Antibody variants against an Undibacterium antibiotic biosynthesis monooxygenase

The target is an antibiotic biosynthesis monooxygenase from Undibacterium, or possibly one domain of it.

Target sequence: MFASGYYMTAELRIKDETRVDETLAALLKLASITRTEPGCRLFMLHQDVIDKQHLFLWEGWDNESALATHLAAPHTQTYFALDLTEVLLNVGTAALL

The site spans helices and strands. The target's helices contribute E64, L67, A68, L71, A72, Q77 and F80, its strands contribute Y6, M8, A10, E11, H54, E59 and the stretch from V87 to V91, and a loop adds D83. The binder is an antibody Fv with a heavy and a light chain.

Starting binder: VH: QVQLVESGGGVVQPGRSLRLSCAASGFTFSDYGMHWVRQAPGKGLEWVALIMYDGGQKYYADSVKGRFTISRDNSKNTVYLQVNTLRAEDTALYYCARGKRGKYYNSAFLLDYWGQGTLVTVSS VL: QSVLTQPPSVSAAPGQMVTISCSGSSSNIGVGSVSWYQHLPGTAPKLLIYDNKKRPSGIPDRFSGSKSGTSVTLGITGLQTGDEADYYCGTQEYYRQTLVFGGGTKLTVL

Residues are numbered sequentially along each chain, not by an antibody scheme. All structures and binding outcomes here come from computation, and none has been measured. Each mutant is compared with the parent sequence, meaning the best design up to that point.

Q: What does heavy N106->I, in CDR-H3, do to binding?

A: The mutant is predicted to bind worse and is set aside. The asparagine rests against target L89 and hydrogen-bonds to that residue's backbone and to target N90. An isoleucine side chain cannot form hydrogen bonds, which may explain the loss, but the mutant's modelled position is too uncertain to show its contacts.

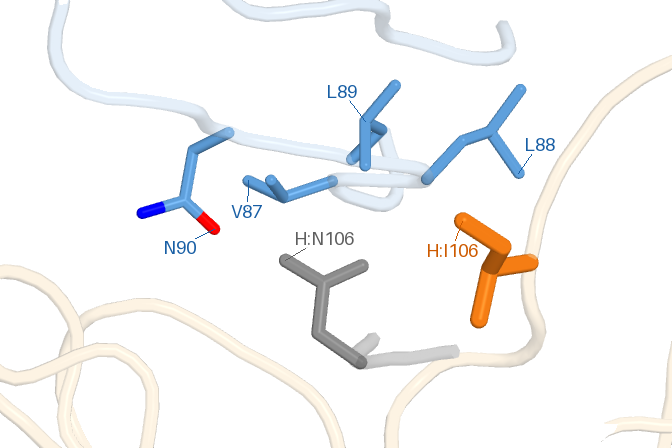
Heavy N106->I laid onto the parent's pose, with the old side chain gray, the new one orange and target V87 to N90 blue. Each close-up shows one of several predicted models, with close polar atoms joined by dashes; a bond that most other predictions lack is treated as absent in the text.

Q: How does light G30->A, in CDR-L1, fare?

A: It ranks about the same, and glycine stays. The glycine only grazes target F80, while alanine sets a methyl group against the ring. There appears to be room for this small addition, but little to gain from it.

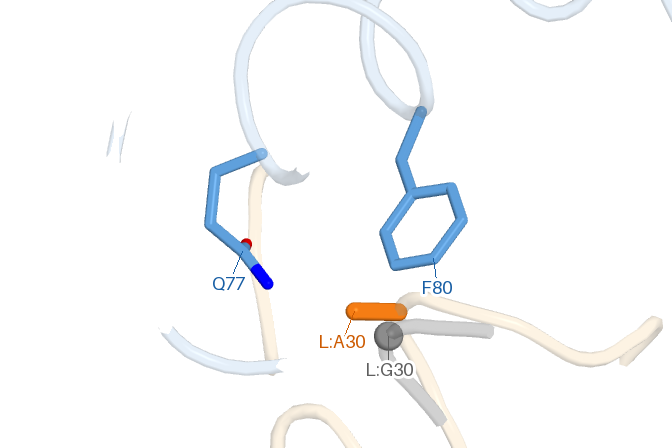
Light G30->A beside target Q77 and F80.

Q: What happens when heavy Y104->F removes a hydroxyl from CDR-H3?

A: Computed binding is essentially unchanged, so the parent sequence keeps tyrosine. That residue hydrogen-bonds to target E11 and lies against target E11, L88 and L89, whereas phenylalanine retains only the L88 contact. The contacts do not explain why these losses cost so little.

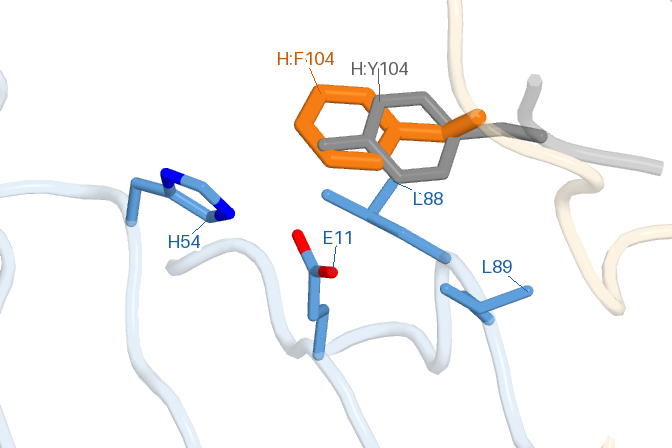
Heavy Y104->F with target E11, H54, L88 and L89.

Q: What is the effect of light Y95->F, in CDR-L3?

A: The edit is predicted to strengthen binding and is carried forward. Tyrosine touches target Y6, L67 and A68, with a backbone hydrogen bond to Y6. Phenylalanine loses that bond but keeps all three neighbors and adds target E64 and L71. A plain ring probably suits this largely nonpolar patch because it has no hydroxyl to accommodate. Elsewhere, heavy N106 gains contact with target V87 and L88, while light Y94 loses target L67.

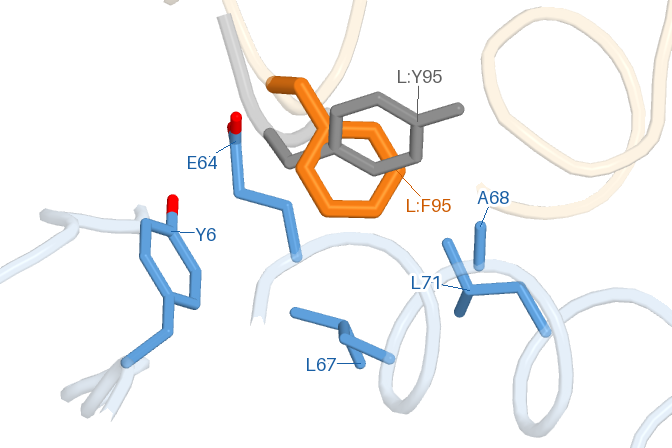
Light Y95->F among target Y6, E64, L67, A68 and L71.

Q: What follows from making heavy R101->K and heavy Y105->I together in CDR-H3?

A: Computed binding goes up, and both edits enter the parent sequence. Neither arginine nor lysine at heavy 101 has a lasting contact with the target. At heavy 105, isoleucine keeps the tyrosine's packing against target L89 but gives up its hydrogen bonds to target N90. Nearby, heavy N106 gains a hydrogen bond to the backbone of target V87, and heavy Y104 stops packing against target E11. The loop may settle better along the strand, though neither edit can be credited alone.

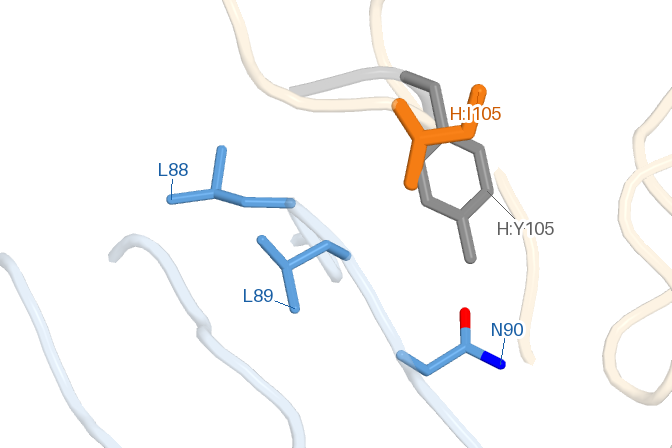
Heavy Y105->I next to target L88, L89 and N90.

Q: With those edits in place, how does heavy Y104->F rank?

A: This time it ranks worse, and tyrosine remains. As before, phenylalanine touches target L88 but loses the hydrogen bond to target E11 and the contact with target L89. Now heavy N106 also loses its bond to the backbone of target V87. That may account for the difference, and it suggests that an edit's cost depends on the surrounding sequence.

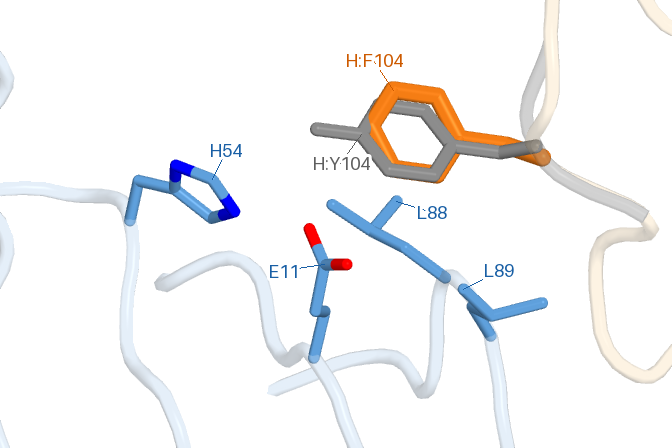
Heavy Y104->F shown against target E11, H54, L88 and L89.

Q: How does binding respond to light S26->F, in CDR-L1?

A: The mutant is predicted to bind far worse and is dropped. Serine sits against target L71 and A72, and phenylalanine keeps both while reaching target Q77. A wider reach need not mean a better fit: the ring probably crowds a place where the loop runs close to the helical surface.

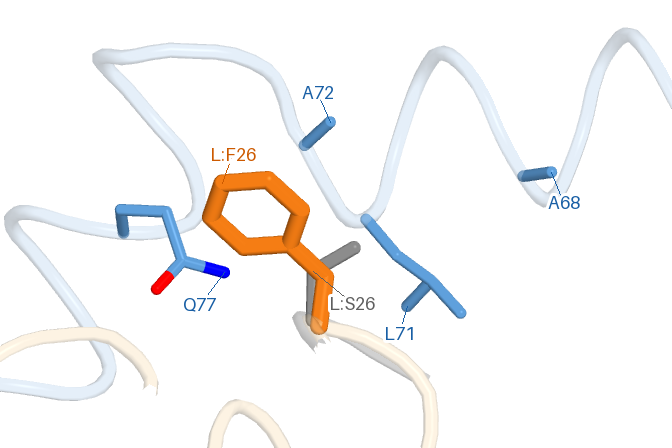
Light S26->F near target A68, L71, A72 and Q77.

Q: What about heavy N106->D, which swaps an amide for an acid in CDR-H3?

A: Computed binding goes down sharply, so asparagine is retained. Aspartate preserves the packing against target V87 and L88 and the backbone-to-backbone bond with L88. It loses contact with target L89, along with the hydrogen bonds to target N90 and the V87 backbone. Although similar in shape, aspartate is charged and lacks the amide's hydrogen-bond donor, which likely makes it a poor partner for backbone carbonyls. New contacts from heavy Y104 to target E11 and from light Q92 to target N90 do not compensate.

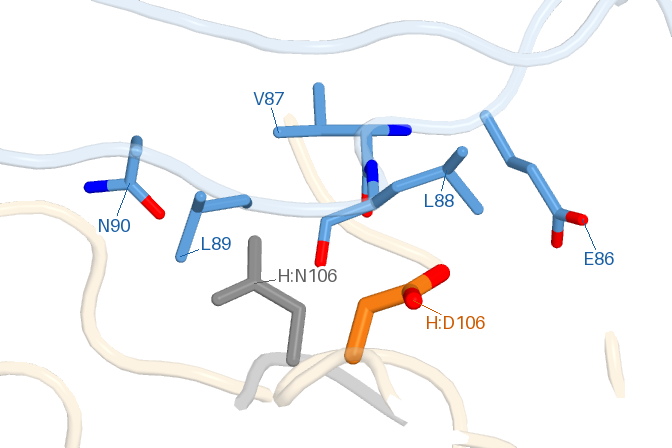
Heavy N106->D along target E86 to N90.

Q: What does light F95->Y, a return to tyrosine in CDR-L3, produce?

A: This mutant ranks far worse, and phenylalanine stays. Tyrosine holds on to target E64, L67 and L71 but loses target Y6 and A68. Among other shifts, heavy N106 loses its backbone bond with target L88 and light K53 its salt bridge with target D83, while heavy K100 gains a salt bridge with target E86. With the swap now made in both directions, the hydroxyl looks like a liability here.

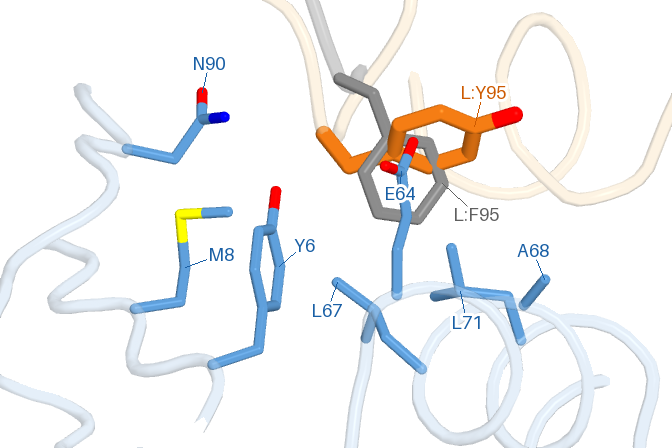
Light F95->Y with target residues including Y6, E64, L67, A68 and L71.

Q: How does light Q92->K, also in CDR-L3, compare with the parent sequence?

A: It is predicted to bind better, and lysine is carried forward. In the parent sequence, glutamine only brushes target N90, whereas lysine forms a hydrogen bond with it. The longer, flexible side chain may bring a donor to the target's amide more easily. The predicted gain comes even though heavy Y104 loses its hydrogen bond to target E11 and heavy N106 its packing against target L89.

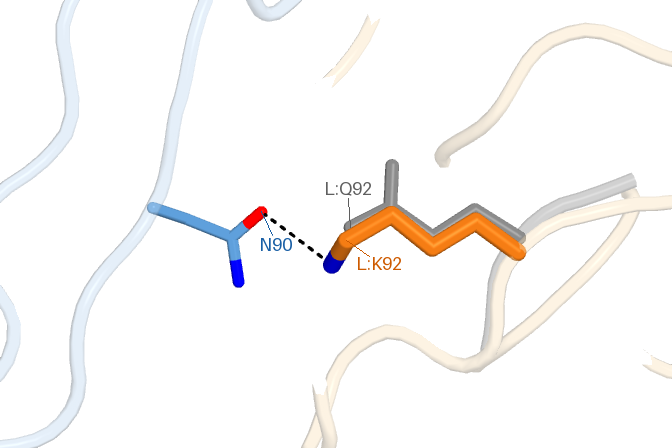
Light Q92->K and target N90.

Q: Where does light S26->I, in CDR-L1, rank?

A: It ranks worse, leaving serine in place. Like phenylalanine earlier, isoleucine adds target Q77 to the serine's contacts with target L71 and A72. Heavy N106 and light Y94 also gain some packing, without a net benefit. Both an aromatic and a branched side chain lower computed binding, so this position probably prefers a small residue.

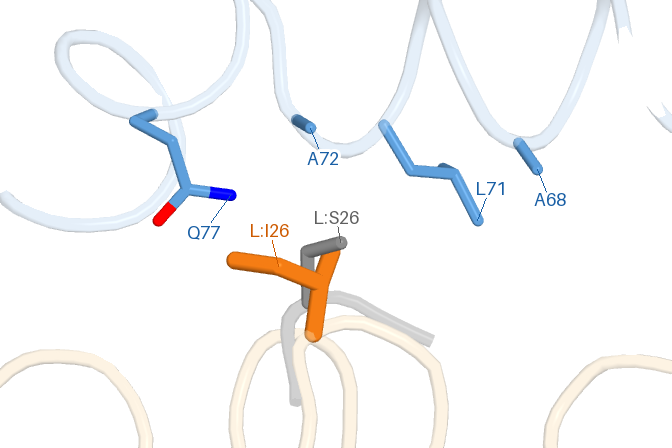
Light S26->I beside target A68, L71, A72 and Q77.

Q: What is the outcome of light Y94->D, in CDR-L3?

A: The edit is predicted to weaken binding greatly and is not kept. Tyrosine lies against target M8, L71 and N90, and its backbone hydrogen-bonds to N90. Aspartate offers only a hydrogen bond to N90, and neighboring light F95 trades target A68 and L71 for M8. The ring seems to fill a space between strands and helix that a short, charged side chain cannot.

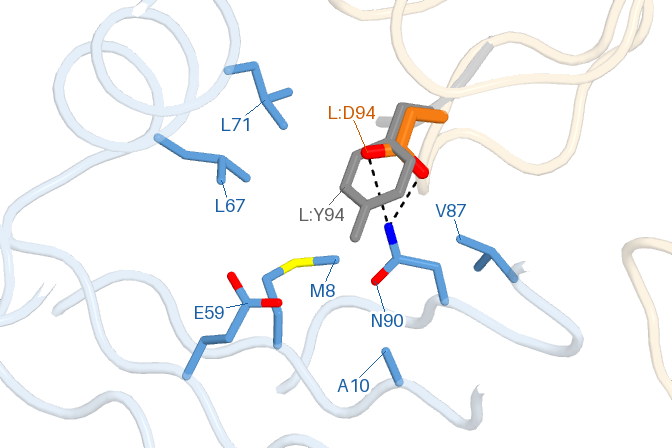
Light Y94->D amid target residues including M8, E59, L71 and N90.

Q: What does light N28->Y do in CDR-L1?

A: Computed binding goes down, and the parent sequence stands. Neither residue touches the target consistently, and the only change elsewhere is that heavy I105 gains contact with target L89. The contacts leave this result unexplained.

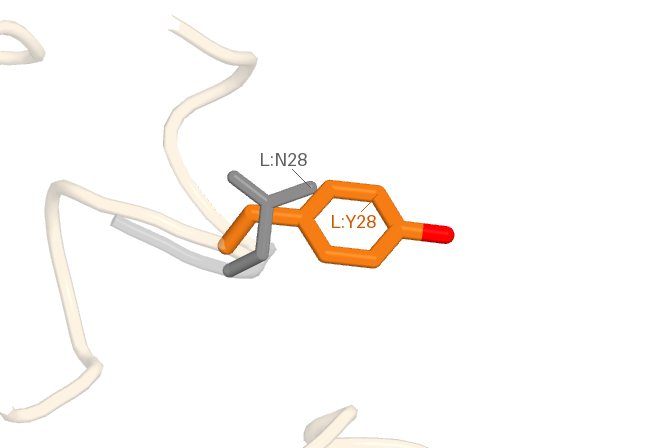
Light N28->Y, with no target residue near enough to draw.

Q: How does light G30->Y, in the same loop, turn out?

A: It is predicted to bind much worse, so glycine remains. Where glycine scarcely reaches target F80, tyrosine presses against target Q77 and F80 and hydrogen-bonds to the Q77 backbone. Because alanine is tolerated here, the likely problem is the ring's bulk more than a strict need for glycine.

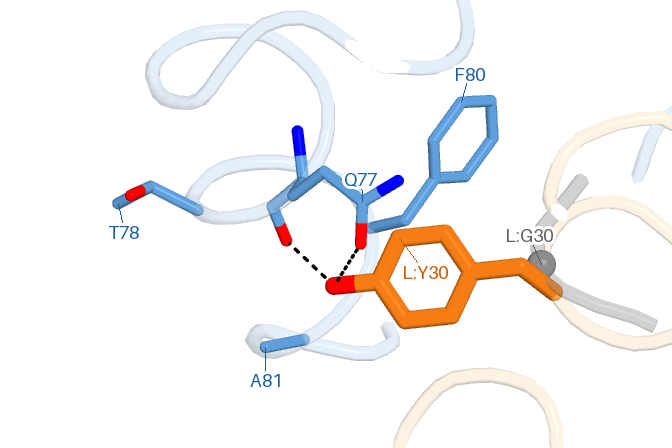
Light G30->Y near target Q77, T78, F80 and A81.

Q: What happens with light Y94->E, in CDR-L3?

A: The mutant ranks far worse and is discarded. Glutamate loses the tyrosine's packing against target M8, L71 and N90 and makes only glancing contact with target V87 and N90. Light K92 also loses its bond to target N90, and light F95 loses target Y6 and E64, despite a few gains elsewhere. Neither acid replaces the ring, perhaps because a negative charge sits badly among nonpolar residues and near target E59.

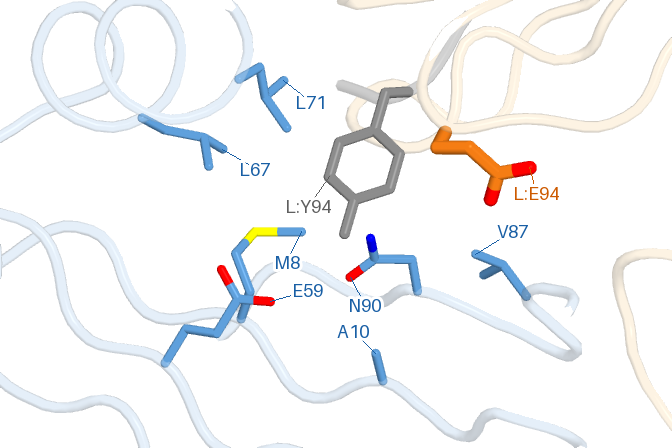
Light Y94->E with target residues including M8, E59, L71, V87 and N90.

Q: What is the joint effect of light S27->M in CDR-L1 and light F95->L in CDR-L3?

A: The pair is predicted to weaken binding, and neither edit is kept. Methionine rests on target A68 and L71, where serine only skims L71. Leucine keeps target Y6, E64 and L67 but lacks the phenylalanine's contacts with A68 and L71. Covering that patch from another loop may be a poor substitute for one broad ring, although the effects of the two edits cannot be separated.

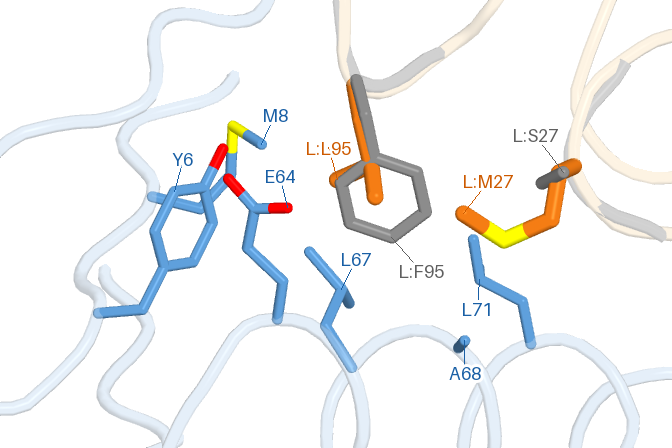
Light F95->L and light S27->M with target Y6, M8, E64, L67, A68 and L71.

The best design overall carries heavy R101->K, heavy Y105->I, light Q92->K and light Y95->F. It is predicted to bind far better than the starting binder, and its interface is modelled with confidence.

Final binder: VH: QVQLVESGGGVVQPGRSLRLSCAASGFTFSDYGMHWVRQAPGKGLEWVALIMYDGGQKYYADSVKGRFTISRDNSKNTVYLQVNTLRAEDTALYYCARGKKGKYINSAFLLDYWGQGTLVTVSS VL: QSVLTQPPSVSAAPGQMVTISCSGSSSNIGVGSVSWYQHLPGTAPKLLIYDNKKRPSGIPDRFSGSKSGTSVTLGITGLQTGDEADYYCGTKEYFRQTLVFGGGTKLTVL

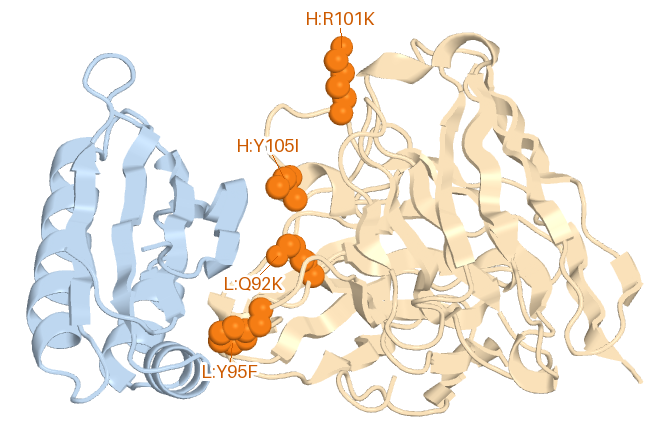
The whole final complex, with the target pale blue, the binder pale orange and the side chains that differ from the start as orange spheres.

For this target, the predictions favor two aromatic side chains in CDR-L3: phenylalanine at light 95 against target Y6 and the helix face from E64 to L71, and tyrosine at light 94 across target M8, L71 and N90. Along the target strand from V87 to N90, they favor hydrogen-bond donors, namely asparagine at heavy 106 and lysine at light 92, with heavy Y104 covering the strand's leucines. Heavy K101 and I105 are supported only as a pair. Light V31 against target L71 and F80, light K53 paired with target D83, and light Q97 bonded to the target N90 backbone complete the modelled interface, though no mutant tests them.

The predictions also favor small residues where CDR-L1 meets the helices, with serine at light 26 and glycine or alanine at light 30. They argue against bulk at those two positions even when it adds contacts, and against acids at light 94, aspartate or isoleucine at heavy 106, and tyrosine at light 28 or light 95.